# Side-chain substitutions in a minibinder against a Parcubacteria thiaminase-2/PQQC domain protein

Target sequence: MEKIGIKEACSLLTICRGGDVKGTADELMWWMNNFKISLDQIGTTHAEVEGFIHSARIIEAKRELTFCRNYVRSGHPSHLWFLMEWFNLTCQELGTTNEEVRSFCDDDLCGKLIYYNDRIRKKC

Starting binder, 86 residues: NKKKKKIKKILNFLRDILEFIMLIFFTIMAILRKATEGNEKAQKFLKKIGKKIFGFFMFLRAILYRLRVIFLGESEDDEEEEEDDD

In silico complex, binder last:
């Protein structure tokens, strides 16, 4: 009898409940999907797991925001923008404003590539 | 110690490749979002797909961090990487 998948998922769940959600929440999701482990088998709910994912995205977004504010290399504004747009992270949750985030994208290489594609449109 | 140094080089390389791929991914998603502006069905699909692909990237990143801990010891790289990212 192989209980490997369930035991590992329970371990990841315990780690997430302890507050260490960065990356661990994604591992939990992939482990459960890969081994077809139900939420009931490890004693959690959809709402709890979604909470772990949201918390992980907030942590990552705050890290990216710090890099942007410190003018660390390109790619960070696009990463921050993606997190906010795809996971509906609010400026209030991150402690920023739409104006600040937009300004970061204007200075980023990825933002410049997007900006170059949009420059023809913006001229109008 | 030689093995440890070589493993660190390999893990750094894999991390750098992943970050580069993620940069391309963010750029493509931004372009696609702009290109599908006004098409509500395409926007919903793009959002769904982008979340799944990003989740997979975060899973891969977590695996790389776990390998660092296993082969290099402590999680100092995570802290160092965050503060020294030039």
């Amino acid at each position: 009898m192989e209980k490997i998948g369930i035991k590992e998922a329970c371990s990841l769940l315990t780690i997430c409940r302890g507050g260490d959600v960065k990356g661990t929440a994604d591992e939990l999701m992939w482990w459960m999907n890969n081994f077809k482990i139900s939420l009931d088998q490890i004693g959690t709910t959809h709402a709890e797991v979604e909470g772990f994912i949201h918390s992980a995205r907030i942590i990552e977004a705050k890290r990216e925001l710090t890099f942007c504010r410190n003018y660390v290399r390109s790619g960070h504004p696009s990463h921050l923008w993606f997190l906010m747009e795809w996971f509906n992270l609010t400026c209030q949750e991150l402690g920023t404003t739409n104006e600040e985030v937009r300004s970061f994208c204007d200075d980023d290489l990825c933002g410049k590539l997007i900006y170059y594609n949009d420059r023809i449109r913006k001229k109008c | 110690n030689k093995k440890k140094k070589k493993i660190k080089k390999i893990l750094n390389f894999l991390r750098d490749i992943l970050e580069f791929i993620m940069l391309i991914f963010f750029t493509i998603m931004a372009i696609l979002r702009k290109a599908t502006e006004g098409n509500e069905k395409a926007q919903k699909f793009l959002k769904k797909i982008g979340k799944k692909i990003f989740g997979f990237f975060m899973f891969l990143r977590a695996i790389l961090y776990r390998l660092r801990v296993i082969f290099l010891g402590e999680s100092e790289d995570d802290e160092e990487e965050e503060e020294d990212d030039d």

The target was a thiaminase-2/PQQC domain-containing protein from the Parcubacteria group. Every structure and binding effect described here was computed, and none was measured.

The site was mostly helical. One part was rich in aromatic residues, including the target's H79, W81, F82, W86 and F87, with E85 among them. Another was more polar, with D26 and E27 near W30. The binder's first helix met the aromatic patch through F25, F26, M29, A30 and R33, while its second helix ran across both parts, from L46 to R66. Each variant was made from the best design so far, called the parent, and compared with it.

## L23N, E83L and D86N

Together, L23N, E83L and D86N were predicted to improve binding. In the binder's first helix, L23 had rested against the target's C110, whereas asparagine only grazed G75. In the third helix, E83 had lacked a lasting partner, and its leucine replacement lay against the target's F67. Binder position 86, in the terminal loop, went from brushing the target's R73 to contacting V72. The binder's E82 also gained a salt bridge to the target's R63.

Leucine suits an aromatic neighbor better than glutamate does, so the new hydrophobic contact may have helped, though no substitution can be credited individually. This variant became the parent.

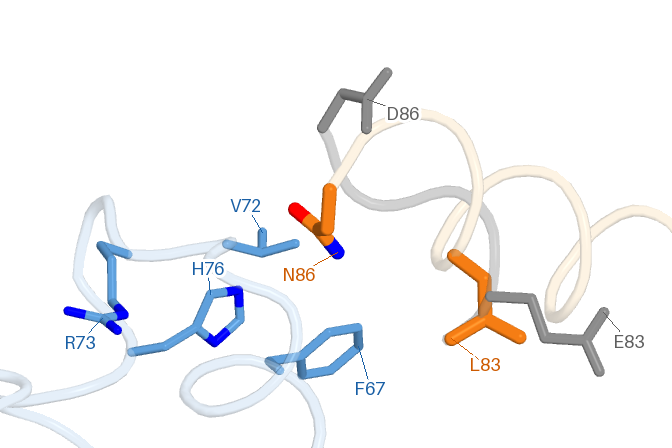
E83L and D86N near the target's F67, V72 and R73, with old side chains in gray, new ones in orange and target residues in blue. Dashes in these pictures mark polar contacts in a single prediction; the text counts only contacts that most of the models share.

## G55K and M58F

With G55K and M58F, the binder was far less likely to bind, by the model, and no reliable complex emerged. Both positions were in the second helix, where G55 had skimmed the target's D26, W30 and R57, and M58 had leaned on D26. A long lysine may not have fitted where glycine had been, and it would have brought positive charge near R57. The rigid phenylalanine could also have contributed. The parent was kept.

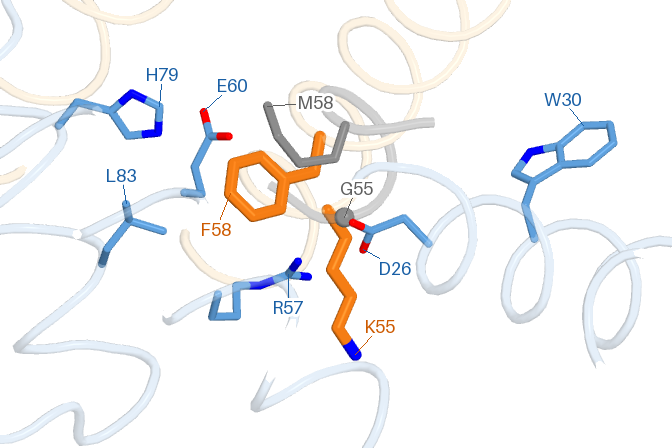
G55K and M58F with the target's D26, W30, R57 and E60.

## D85E

D85E left predicted binding about where it was. This position in the binder's third helix made no persistent contact with the target as either acid, so lengthening the side chain had little to act on. The substitution was not kept.

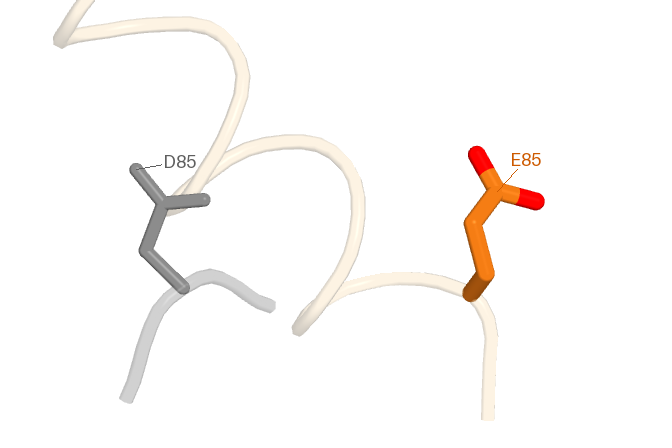
D85E, with the old binder overlaid on the new pose and no target residue close enough to draw.

## A30W and K51V

The pairing of A30W and K51V ranked far worse, and the model could not place the binder with confidence. A30 had sat against the target's W81, where a bulky indole may have been hard to accommodate. K51 had lain along the target's W86 and F87. Lysine's long hydrocarbon stem can cover aromatic rings, while valine is shorter and less comfortable in a helix. Either change could have been responsible, and both were dropped.

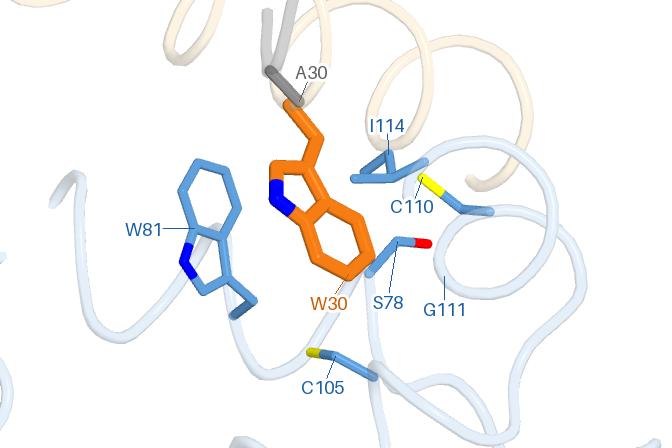
A30W with the target's S78, W81, C110 and I114.

## R33K, K47Y and M58F

Combining R33K, K47Y and M58F was predicted to diminish binding sharply. Lysine at binder position 33 preserved arginine's salt bridge to the target's E85 and its contacts with W81 and W86. Y47 still hydrogen-bonded to E85 and, through the backbone, to W86, but lacked K47's hydrogen bond to the target's N88. F58 spread beyond D26 to the target's K22, G23 and E60.

Elsewhere, the binder's F54 lost the target's H79, A62 lost E27, and the binder's E82 lost its salt bridge to R63. The larger rings may have nudged the second helix out of place. The parent stayed.

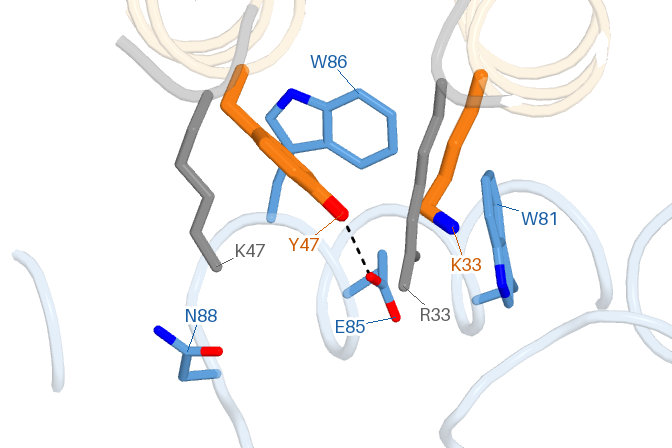
R33K and K47Y with the target's W81, E85, W86 and N88.

## G50P and F59Y

G50P with F59Y was expected to hurt a great deal, and gave no dependable binding arrangement. In the parent, G50 had lightly touched the target's F82 and W86, and F59 had lain against E27 and W30. Proline lacks the backbone NH that a helix needs, so a distortion of the second helix was a plausible cause, although this variant could not separate it from the tyrosine's effect. Neither was retained.

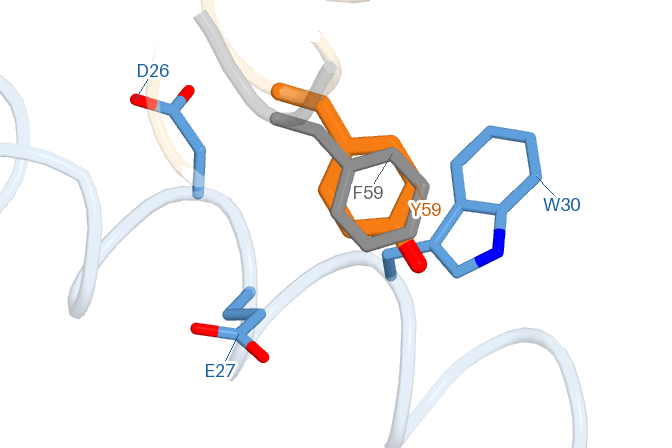
F59Y with the target's D26, E27 and W30.

## A62H and I70T

A62H and I70T were predicted to boost binding. Both were in the second helix, but position 70 stayed out of regular contact with the target. H62 touched the same target residues as alanine had, G23 and E27, now with a larger, polar ring that seems well suited to an acidic neighbor. The binder's M58 also reached the target's E60, while the salt bridge from binder E82 to R63 disappeared.

Histidine was the likelier contributor, given its location, but it was not tested alone. Both substitutions passed into the new parent.

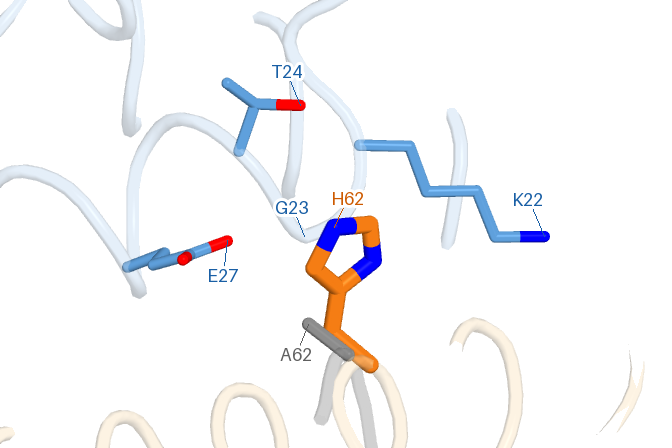
A62H with the target's K22, G23, T24 and E27.

## K51E, F54L and N86Y

The variant carrying K51E, F54L and N86Y ranked much worse and had no trustworthy modelled complex. The binder's F54 had been nestled among the target's R57, H79, F82, L83 and F87, and leucine would probably fill that space less well. Glutamate at 51 put a shorter, acidic side chain where lysine had covered the target's W86 and F87. The binder's N86 had no stable partner in this parent, making it the least obvious suspect. All were discarded.

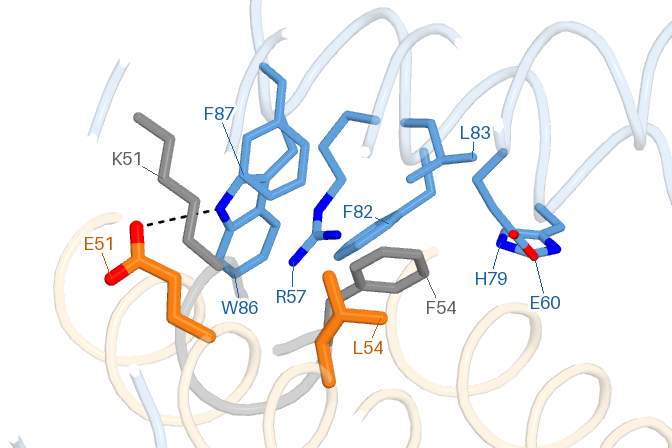
K51E and F54L with the target's R57, H79, F82, L83, W86 and F87.

## E82F

E82F made little difference to the prediction. The glutamate, in the binder's third helix, had only grazed the target's V72, and phenylalanine found no lasting partner. A salt bridge appeared between the binder's R33 and the target's D118 without evident benefit. The parent was unchanged.

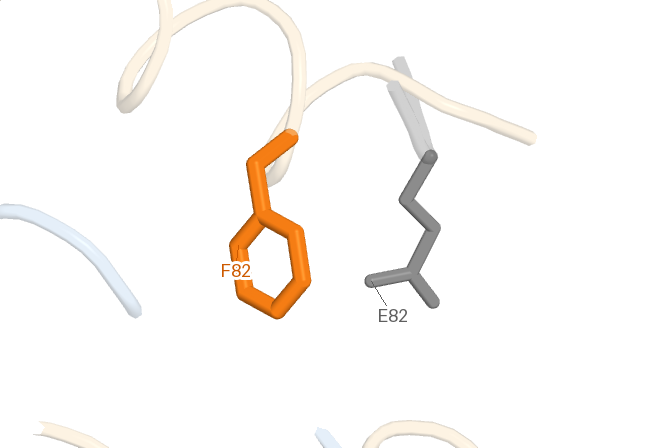
E82F, with the old binder overlaid on the new pose and no target residue near enough to show.

## K34I and M58F

K34I together with M58F was predicted to impair binding. Isoleucine in the first helix kept lysine's contact with the target's N117, added L113, and removed a positive charge near R121. F58 again extended to the target's K22 and G23.

Those changes looked reasonable locally, but the whole binder shifted. Its F25 traded the target's F82 for W86, F26 left S78 and gained W86, and A30 moved from W81 to F82. Every variant containing M58F had now ranked worse, which suggested a poor fit for the ring, though it always came with other substitutions. This pair was set aside.

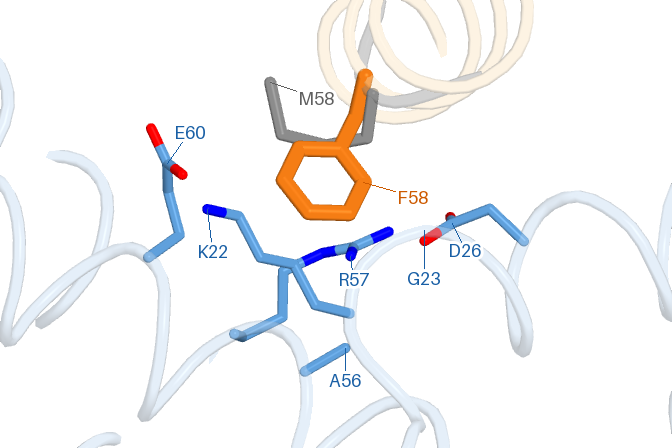
M58F with the target's K22, G23, D26 and E60.

## R33N, H62G and E79V

R33N, H62G and E79V made the design less likely to bind, by the model. Short, neutral N33 kept contact with the target's W86 but lost W81 and the salt bridge to E85. G62 gave up the target's G23 and scarcely reached E27. In the third helix, V79 made new contacts with the target's R63, T66 and F67, and the binder's K47 picked up a salt bridge to E85. These gains apparently did not make up for the losses, and the parent remained.

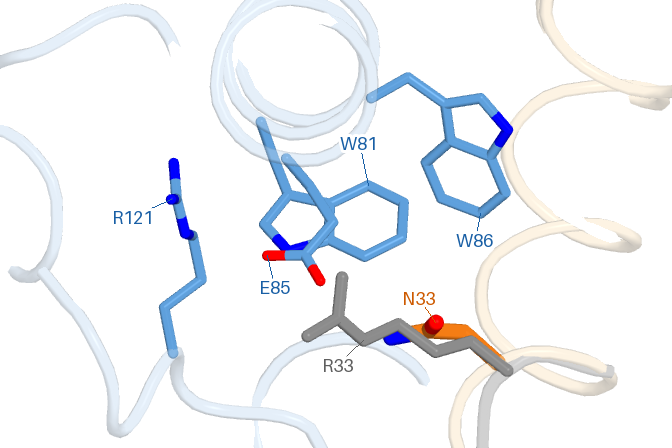
R33N with the target's W81, E85, W86 and R121.

## F26L

F26L alone was predicted to diminish binding greatly. Leucine touched the same target residues as phenylalanine, S78, H79 and F82, and the binder's N23 even gained a hydrogen bond to H79. However, in the second helix, L46 and K47 lost their backbone hydrogen bonds to the target's W86, and K47 lost its bond to the backbone of E85.

The flat ring at 26 therefore seemed to seat the binder in a way that supported hydrogen bonds farther along the interface. Phenylalanine was kept.

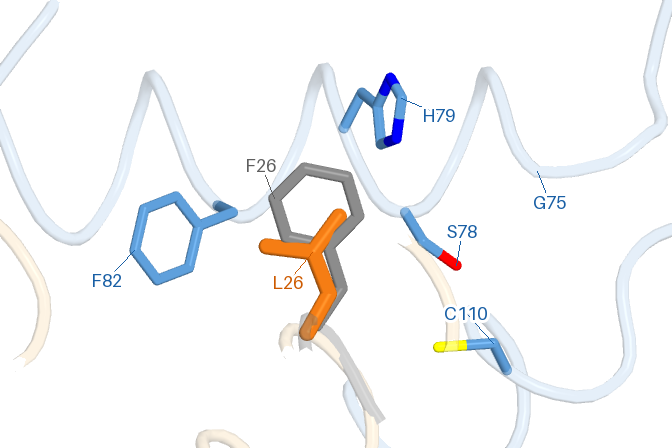
F26L with the target's S78, H79 and F82.

## F59W

F59W ranked worse. Tryptophan lay against the target's E27 and W30 just as phenylalanine had, while the binder's A30 lost touch with I114. The larger ring may have slightly displaced the binder, but the contacts gave no clear explanation. It was not adopted.

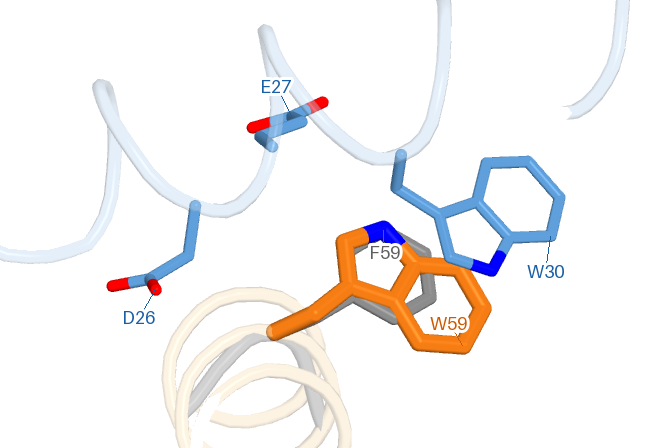
F59W with the target's D26, E27 and W30.

## F59Y

On its own, F59Y was predicted to be roughly neutral. Tyrosine kept the target's E27 and W30 and added D26, and the binder's R33 formed a salt bridge to D118. Tolerance of the hydroxyl here pointed to proline as the main problem in the earlier G50P and F59Y pair, although the parent had changed since then. F59 stayed.

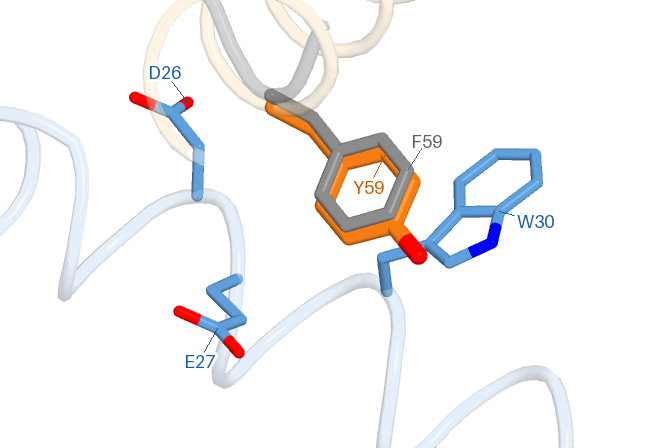
F59Y with the target's D26, E27 and W30.

## F54Y

F54Y was expected to help. Tyrosine preserved the ring's contacts with the target's R57, H79, F82, L83 and F87, and added a hydrogen bond to H79. The binder's M58 lost contact with E60. This pocket mixes hydrophobic and polar side chains, so the likely advantage was a hydroxyl that found a partner while the ring stayed in place. The variant became the parent.

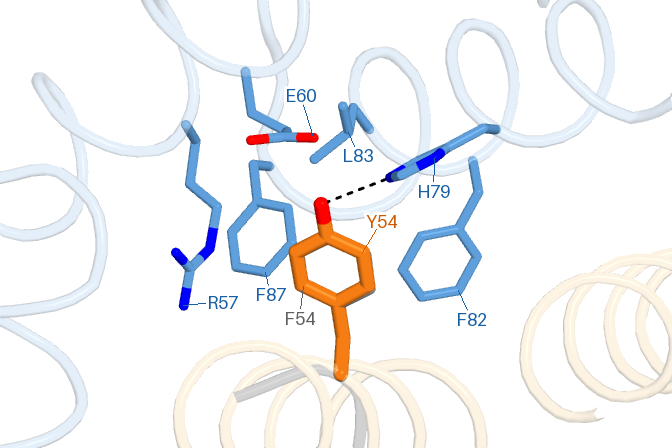
F54Y with the target's R57, H79, F82, L83 and F87.

## A30M

A30M ranked about level with the parent. Methionine retained alanine's contacts with the target's W81 and I114 and extended to S78 and C110. There was evidently room for a flexible side chain in this part of the first helix, but filling it brought no predicted gain. Alanine was retained.

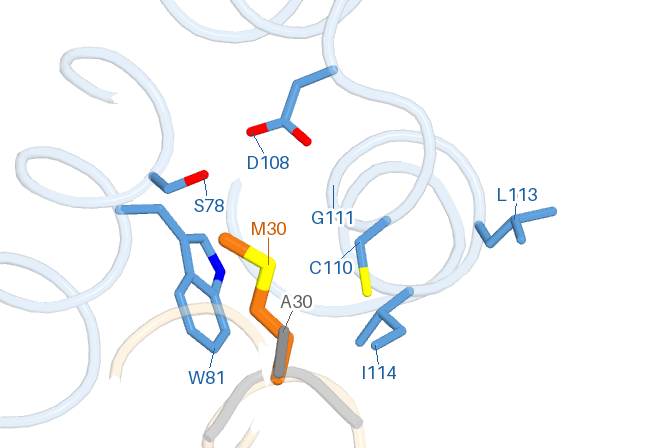
A30M with the target's S78, W81, C110 and I114.

## G55S

Predicted binding hardly moved with G55S. Glycine had only skimmed the target's D26 and R57, whereas serine hydrogen-bonded to D26. The binder's F56 gained contact with the target's W30, and A30 lost I114. A small polar residue thus seemed to fit, but its new bond gave no net advantage, and it was not carried forward.

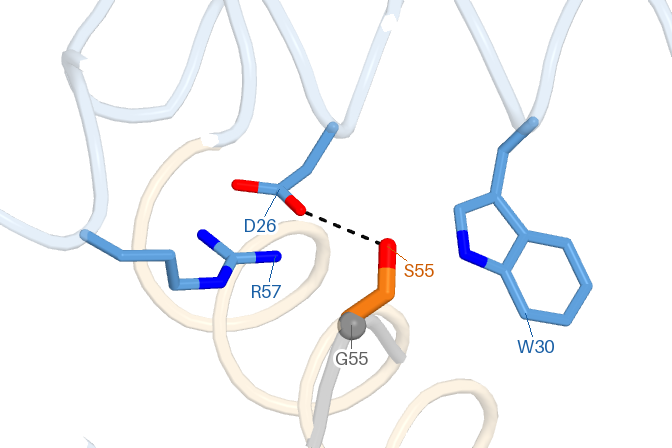
G55S with the target's D26, W30 and R57.

## E37A and N86Q

E37A and N86Q were predicted neither to help nor to hurt appreciably. Both lay in binder loops and lacked consistent target contacts before and after, which fitted the flat result. The parent was kept.

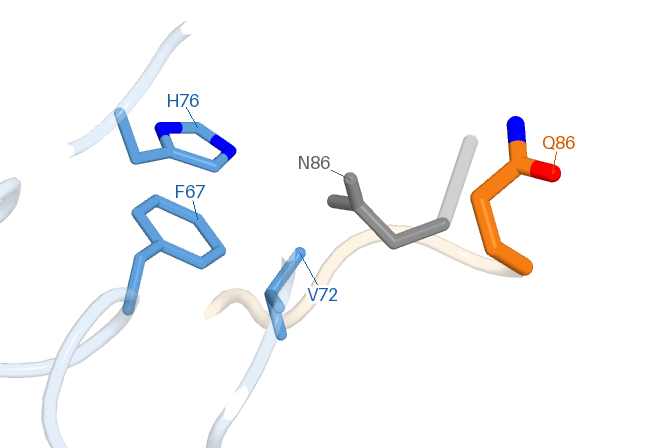
N86Q with the target's F67, V72 and H76.

## The final design

The best design was the F54Y variant, carrying L23N, F54Y, A62H, I70T, E83L and D86N. It ranked far better than the starting binder, and its interface was predicted with confidence.

Final sequence: NKKKKKIKKILNFLRDILEFIMNIFFTIMAILRKATEGNEKAQKFLKKIGKKIYGFFMFLRHILYRLRVTFLGESEDDEEEELDDN

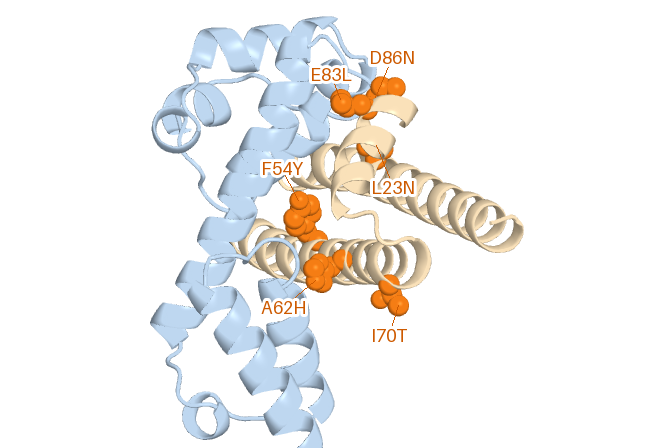
The final complex, with the target in pale blue, the binder in pale orange and side chains that differ from the start as orange spheres.

## What this target wants from a binder

The predictions favor aromatic rings against the target's H79 and F82. The clearest evidence was for phenylalanine at binder position 26 and tyrosine at 54, whose hydroxyl can bond to H79. The binder's F25 and M29 added hydrophobic cover there, though neither was varied.

Around the target's E85, W86, F87 and N88, the favored designs kept long basic side chains. The binder's R33 supplied a salt bridge, K51 lay along the rings, and K47 joined L46 in hydrogen bonding to this stretch. On the acidic side, the final model had methionine at 58 against the target's D26, phenylalanine at 59 against E27 and W30, histidine at 62 hydrogen-bonded to E27, and R66 and R61 forming salt bridges to E27 and E60. Tyrosine was tolerated at 59, as were methionine at 30 and serine at 55.

The predictions argue directly against leucine at 26 and tryptophan at 59. With less certainty, because they came in combinations, they also disfavor proline at 50, phenylalanine at 58, tryptophan at 30, lysine at 55, tyrosine at 47, and shorter side chains at 33, 51, 54 and 62. Extra contacts were often not enough: the predictions favor additions that leave the first two helices seated on the aromatic patch.